Interviewer: The target is an acylphosphatase-like domain-containing protein from Hyphomicrobiales: MTPLNSCNTCEKLSISGDVGAASFLPWIQKHAQKLGLTQRISQMGNGSIDLILEGPPELIDAMEIGCWLGPIDVWVETIVRAPTEMQREDAPL

The starting antibody Fv, with heavy (HC) and light (LC) chains each numbered sequentially, is: VH: QVQLVQSGAEVKKPGASVKVSCKAFGYVSTRDYVHWVRQAPGQGLEWVGWILLSKGLANYAQKFQGRVTMTRDTSISTAYMELSRLRSDDTAVYYCARRNKRRGGGYIWGQGTMVTVSS VL: DIQMTQSPSSVSASVGDRVTIACRASESIGNALNWYQQRPGKAPQLLIYAASNLQSGVPSRFSGSGSGTDFTLTINSLQPEDFATYYCQQLDVAPFTFGGGTKLEIK

Predicted complex (target, then binder):
Amino acid sequence: MTPLNSCNTCEKLSISGDVGAASFLPWIQKHAQKLGLTQRISQMGNGSIDLILEGPPELIDAMEIGCWLGPIDVWVETIVRAPTEMQREDAPL
Amino acid sequence: QVQLVQSGAEVKKPGASVKVSCKAFGYVSTRDYVHWVRQAPGQGLEWVGWILLSKGLANYAQKFQGRVTMTRDTSISTAYMELSRLRSDDTAVYYCARRNKRRGGGYIWGQGTMVTVSS
Amino acid sequence: DIQMTQSPSSVSASVGDRVTIACRASESIGNALNWYQQRPGKAPQLLIYAASNLQSGVPSRFSGSGSGTDFTLTINSLQPEDFATYYCQQLDVAPFTFGGGTKLEIK
Repeated sequence: MTPLNSCNTCEKLSISGDVGAASFLPWIQKHAQKLGLTQRISQMGNGSIDLILEGPPELIDAMEIGCWLGPIDVWVETIVRAPTEMQREDAPL
Repeated sequence: QVQLVQSGAEVKKPGASVKVSCKAFGYVSTRDYVHWVRQAPGQGLEWVGWILLSKGLANYAQKFQGRVTMTRDTSISTAYMELSRLRSDDTAVYYCARRNKRRGGGYIWGQGTMVTVSS
Repeated sequence: DIQMTQSPSSVSASVGDRVTIACRASESIGNALNWYQQRPGKAPQLLIYAASNLQSGVPSRFSGSGSGTDFTLTINSLQPEDFATYYCQQLDVAPFTFGGGTKLEIK
């Protein structure tokens, strides 16, 4: 349990559209990093990406507004945002 | 063809607020972003913030955080920028620019609104 | 914040000349760079988006190149109507900062 009152939340952004371009993943990683968010892609394919974000809710909001735009070769049709738990992928075995 | 028409020039005293409007004529999408950019007399361009019209989500440059609010009314194709606690160095022409990603990056600019802050 | 540095700050040229304007980002912005033309007393107008893509309706004498941190706007065969100030803008990471501008003057 985090001892801080930082109130990080963990949210999943389910991003759908023409989102398969190779430019989108590096874009996501860079922008989440600039915002100070922890990010993980939990699923991608068939015109969809599930992006898990952990951090202050206001910064997750800022990430969402950017994701609706993305790089020029990406078109986002929908983003569905839902609370989730940060499921830590185990460190390499 | 899309045209953006902004509200008229404003003269304000320090400490007041101003609200600038930006109305779109022609085909527009609620998926558009509107950026607000200002230009002080004889100076370059300065980004103030942007708003995603479909969600009403806005993001501001840190310099303006706490003083600027961006809103929209999609029923009349209009975006707004309100700047509070005006100072003399807020004197500038304020532009809206509407981005339509499907039209090749597609920035269309309004004509600008002069805001003069003088004591 | 990403700083955008334009050079030169001004340039004088004759009709028919080739003019090159540079823009440098303080960190990599990929290809997320726009170029604008601003005539005196007018709003800026988009010329080039994503570093090298010509906006519809812009004459083919304008071209953009570069990626990462170093970008160039080129005007081939300068025309009288090209007298204006030119700005670059990065659109990679907010705040979406502009370069300081390059004023193009006719000799």

Designer: All structures and outcomes here are model predictions, untested by experiment.

Interviewer: What does HC Y33F do?

Designer: It is predicted to be tolerated, without gain, so the starting design remains the incumbent. The ring still lies against target W68 and L69, but hydrogen bonds to the target's I65 and L69 backbone disappear with the hydroxyl. That suggests the ring matters more than those bonds.

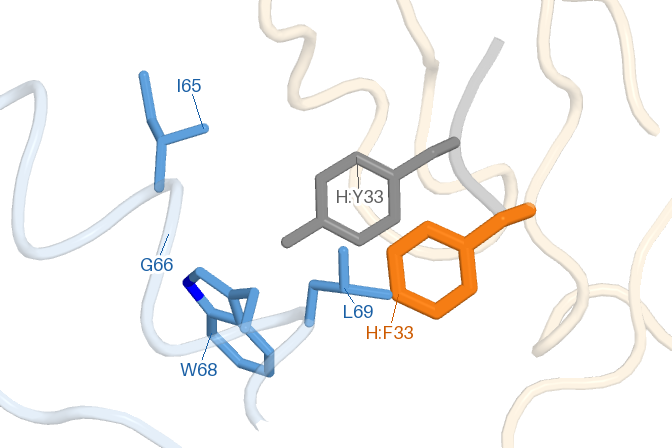
HC Y33F is shown with the old side chain gray, the new one orange, and target I65, W68 and L69 blue. Throughout, dashed lines are the polar contacts of just the one model drawn; some don't hold up in repeat predictions, and the text doesn't count them.

Interviewer: And HC N59T?

Designer: Predicted affinity is about the same, so asparagine stays. It rests against target I65, whereas threonine only grazes target A62 and I65. This contact probably contributes little.

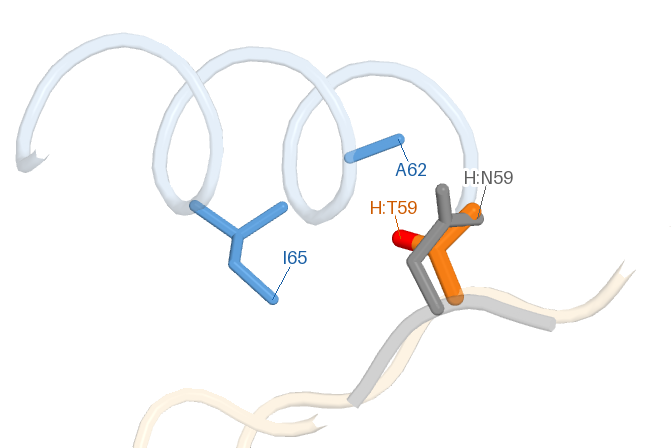
HC N59T appears with target A62 and I65.

Interviewer: How does LC D92W fare?

Designer: It is predicted to be damaging. In CDR-L3, aspartate forms a salt bridge with target K30, and its backbone hydrogen-bonds to target H31. The model cannot reliably place the tryptophan variant, so lost charge pairing and added bulk are only possible explanations.

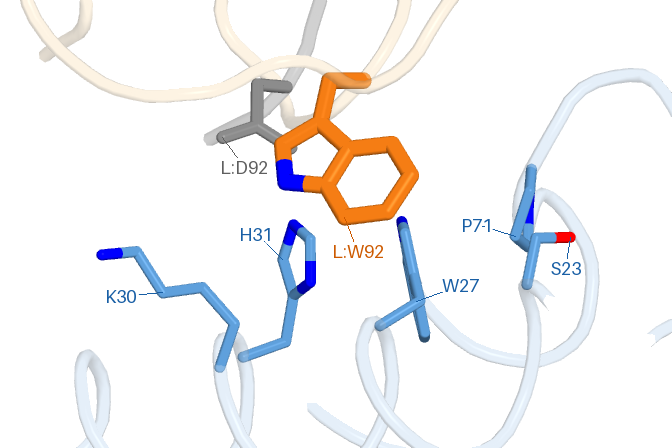
LC D92W is shown with target W27, K30 and H31.

Interviewer: What about LC G30D + LC V93F?

Designer: The pair is computed to be favorable and becomes the incumbent. Neither glycine nor aspartate at LC 30 makes a stable target contact here. At LC 93, valine meets target K30, H31 and K34, while phenylalanine meets H31, K34 and L35. The larger ring may cover that helix better, but neither replacement can be credited alone.

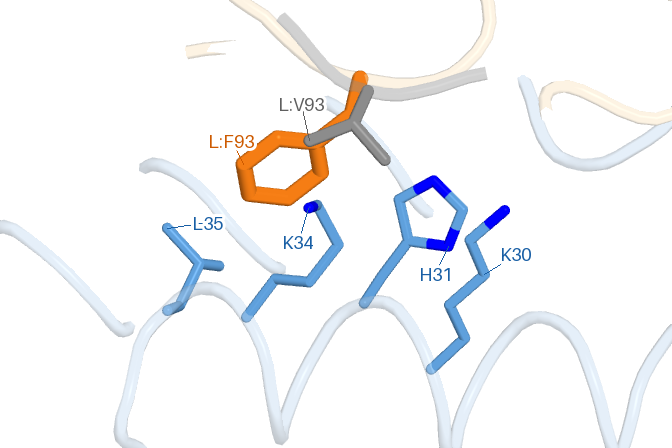
LC V93F is drawn beside target K30, H31, K34 and L35.

Interviewer: What comes of HC R99H?

Designer: Predicted affinity is higher, and histidine is carried forward. Both side chains touch target L69 from CDR-H3, so the contacts don't explain the gain. Perhaps a long, charged arginine is poorly suited beside that hydrophobic residue.

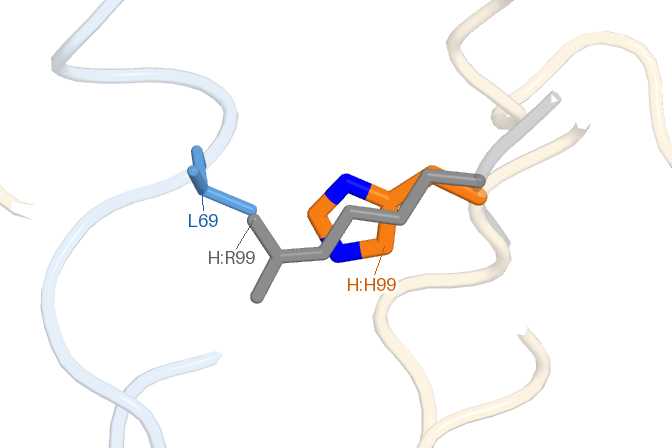
HC R99H appears beside target L69.

Interviewer: And LC D92R?

Designer: This variant is inferior to the incumbent by the score. The salt bridge to target K30 and hydrogen bonds to target H31 give way to a bond from arginine's backbone to target W27. The binder shifts, and HC W50 loses target I65. A positive charge near the target's lysine plausibly unsettles the fit.

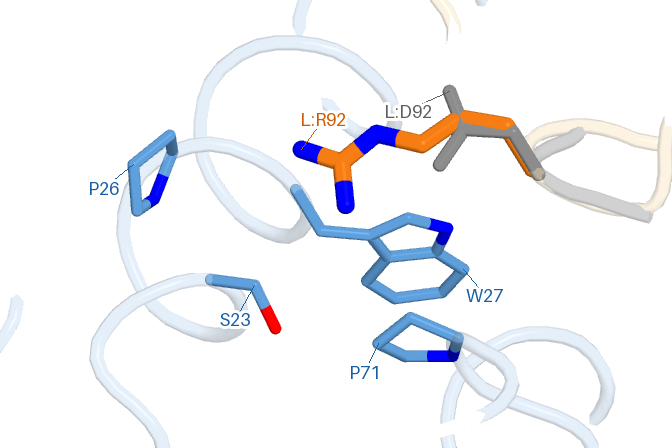
LC D92R is shown with target S23, P26, W27 and P71, with the old binder laid onto the new pose.

Interviewer: What happens with HC K55L?

Designer: It is computed to be neutral, so lysine stays. Leucine preserves this CDR-H2 contact with target W68 but gives up a salt bridge to target E64. The bridge apparently adds little, as is common when water competes for the charges.

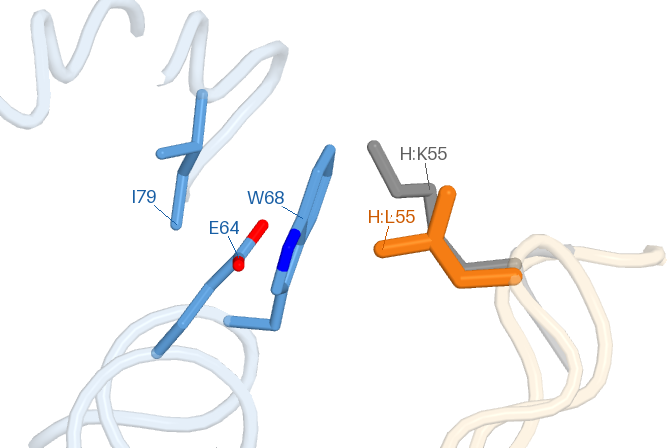
HC K55L is drawn with target E64, W68 and I79.

Interviewer: In the same loop, HC L52I?

Designer: The variant is level with the incumbent by the score and isn't kept. Leucine touches target W68, and isoleucine also reaches target I65. Elsewhere, HC R102 gains a salt bridge to target D18. Extra contacts need not mean a better design.

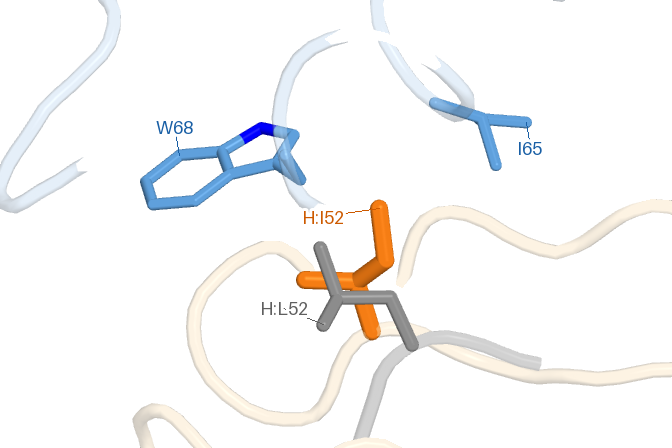
HC L52I appears with target I65 and W68.

Interviewer: How about HC L57T?

Designer: It is predicted to be tolerated, leaving the incumbent in place. Leucine lies against target E64 and I65. The smaller threonine keeps only I65, and HC K55 loses target W68. Those lost contacts seem dispensable here.

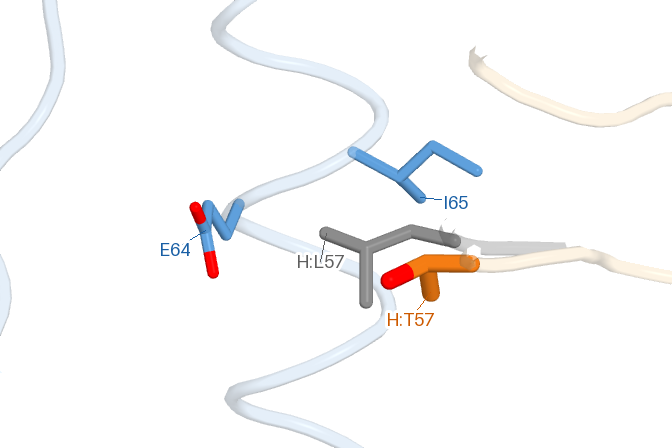
HC L57T is shown beside target E64 and I65.

Interviewer: What does HC H99V + LC F93M do?

Designer: Predicted affinity is essentially unchanged, and neither is adopted. Valine loses histidine's contact with target L69, while methionine keeps target H31 and K34 but not L35. Removing arginine from HC 99 may matter more than having histidine there, though the paired replacements could mask each other.

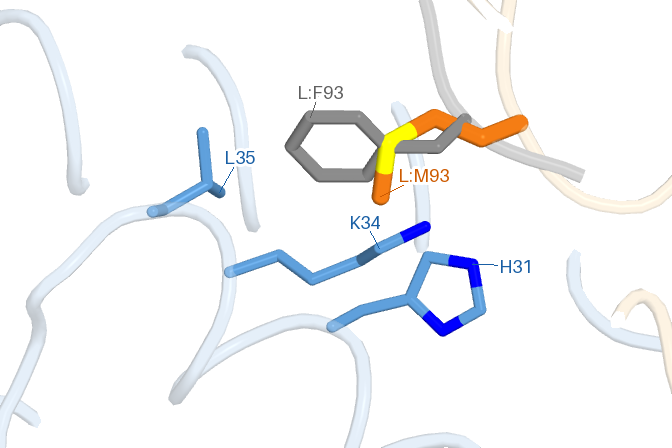
LC F93M is drawn with target H31, K34 and L35.

Interviewer: And HC N59D + HC R102I?

Designer: By the model, this variant is about as likely to bind as the incumbent, which stays. Aspartate, like asparagine in this design, only brushes the target around I65. Isoleucine keeps arginine's contact with target W75, suggesting that a nonpolar surface can serve there.

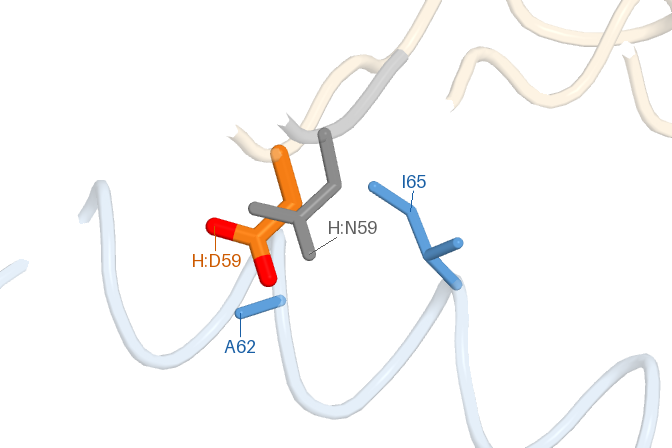
HC N59D appears beside target A62 and I65.

Interviewer: How does HC W50M compare?

Designer: It is computed to be neutral, so tryptophan remains. Its ring spans target I65 and L69, whereas methionine reaches only I65. LC F96 picks up a contact with target L69, which may compensate.

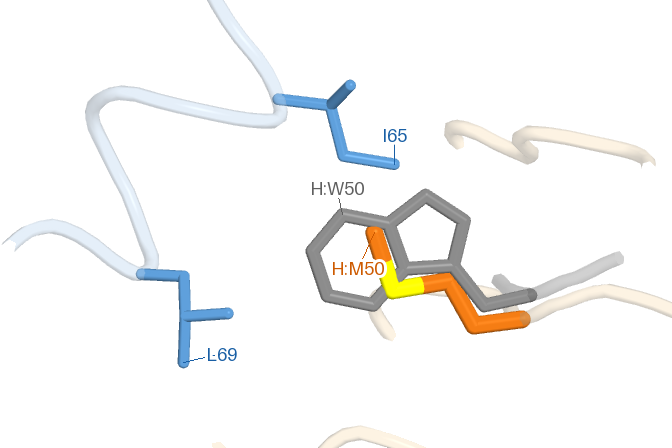
HC W50M is shown with target I65 and L69.

Interviewer: What about HC K101W + LC E27V?

Designer: Together they are computed to be unfavorable. The CDR-H3 lysine hydrogen-bonds to the backbone of target L69, P71 and V74, but tryptophan retains only a contact with target W75. In CDR-L1, valine forfeits glutamate's salt bridge to target K34, although LC D92 gains one. LC S28 also loses its backbone bond to target K30. Either replacement could be responsible.

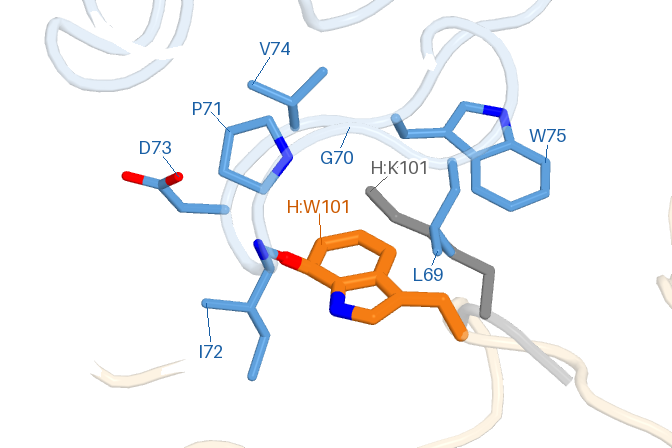
HC K101W is drawn with target residues L69 through W75.

Interviewer: What happens with HC L57I?

Designer: Predicted affinity is much higher, making this the incumbent. Leucine's contacts with target E64 and I65 are exchanged for isoleucine's with target W68. HC Y33 now bonds to the backbone of target W68 instead of I65 and L69, and reaches target W75, while HC H99 loses target L69. Threonine also branches near the backbone yet brings no gain, so branching and hydrophobic bulk together may favor this arrangement.

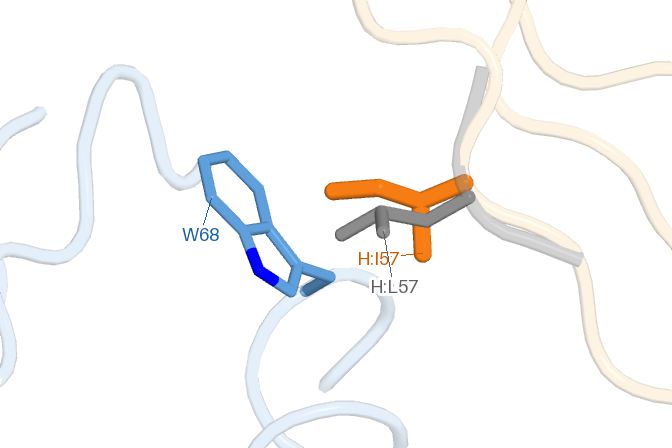
HC L57I appears with target W68, with the old binder laid onto the new pose.

Interviewer: And HC Y33H?

Designer: By the model, it is less likely to bind. Histidine bonds to the backbone of target I65 rather than W68, and still touches target W68 and L69 but no longer W75. HC I57 also loses target W68. Since phenylalanine is tolerated in the starting design, this CDR-H1 position may prefer a larger, less polar ring.

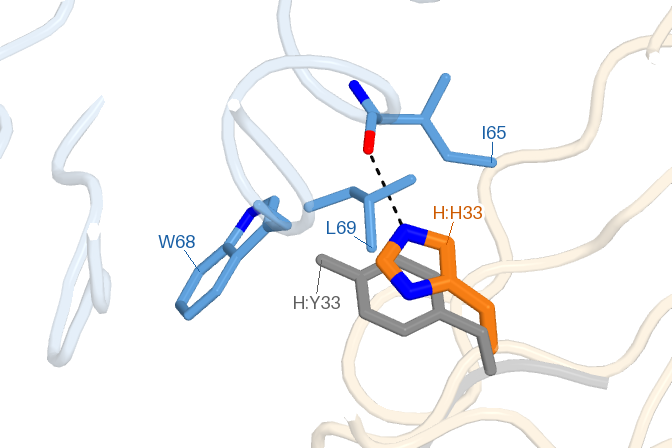
HC Y33H is shown with target I65, W68 and L69, with the old binder laid onto the new pose.

Interviewer: How does HC K101I fare?

Designer: It is predicted to be severely damaging. Lysine hydrogen-bonds to the backbone of target L69, G70, P71 and V74. Isoleucine merely touches target W75, and HC R31 loses its salt bridge to target E77. The target loop's carbonyls probably form a nest for lysine's charged tip, which neither isoleucine nor tryptophan can imitate.

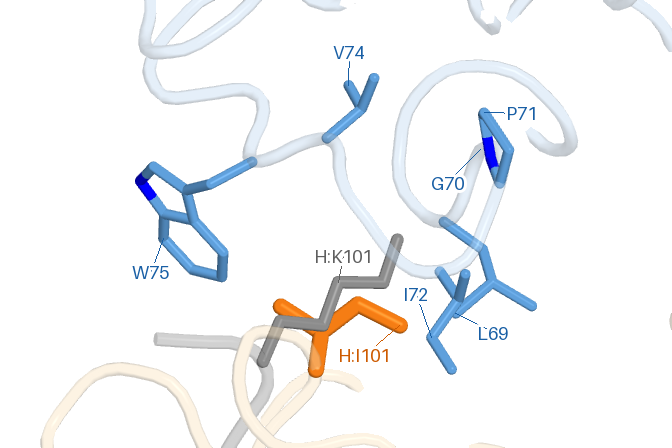
HC K101I is drawn with target L69, G70, P71, V74 and W75.

Interviewer: Which design is best overall?

Designer: The one carrying HC L57I + HC R99H + LC G30D + LC V93F. It is far superior to the start by the score, and its interface is confidently predicted.

Its sequence is: VH: QVQLVQSGAEVKKPGASVKVSCKAFGYVSTRDYVHWVRQAPGQGLEWVGWILLSKGIANYAQKFQGRVTMTRDTSISTAYMELSRLRSDDTAVYYCARHNKRRGGGYIWGQGTMVTVSS VL: DIQMTQSPSSVSASVGDRVTIACRASESIDNALNWYQQRPGKAPQLLIYAASNLQSGVPSRFSGSGSGTDFTLTINSLQPEDFATYYCQQLDFAPFTFGGGTKLEIK

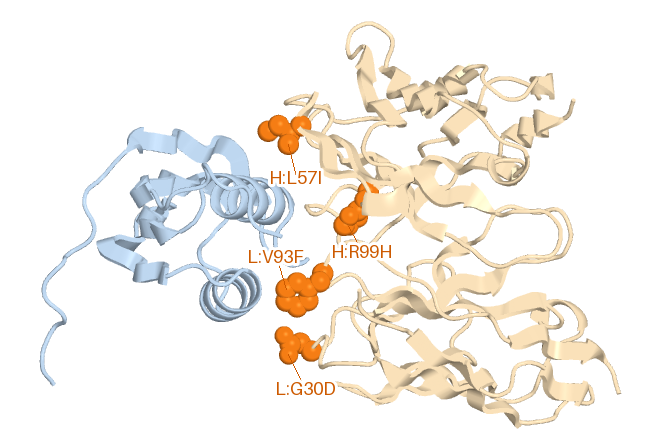
The whole final complex shows the target in pale blue, the binder in pale orange, and side chains that differ from the start as orange spheres.

Interviewer: What does this target want from a binder?

Designer: The predictions favor lysine at HC 101, bonding to the target backbone between L69 and V74. For the hydrophobic surface of target I65, W68, L69 and W75, they favor isoleucine at HC 57, a tyrosine-sized aromatic ring at HC 33, and histidine over arginine at HC 99.

Along the target helix bearing K30, H31 and K34, they favor acidic partners, most clearly LC D92. LC E27 pairs with target K34, and in the final design LC D30 pairs with target K30 while LC F93 covers the helix, though their separate contributions are unresolved. HC 50, 52, 55, 59 and 102 accept the alternatives tried, without gain.

The predictions argue against hydrophobic replacements at HC 101, histidine at HC 33, and bulky or positive side chains at LC 92.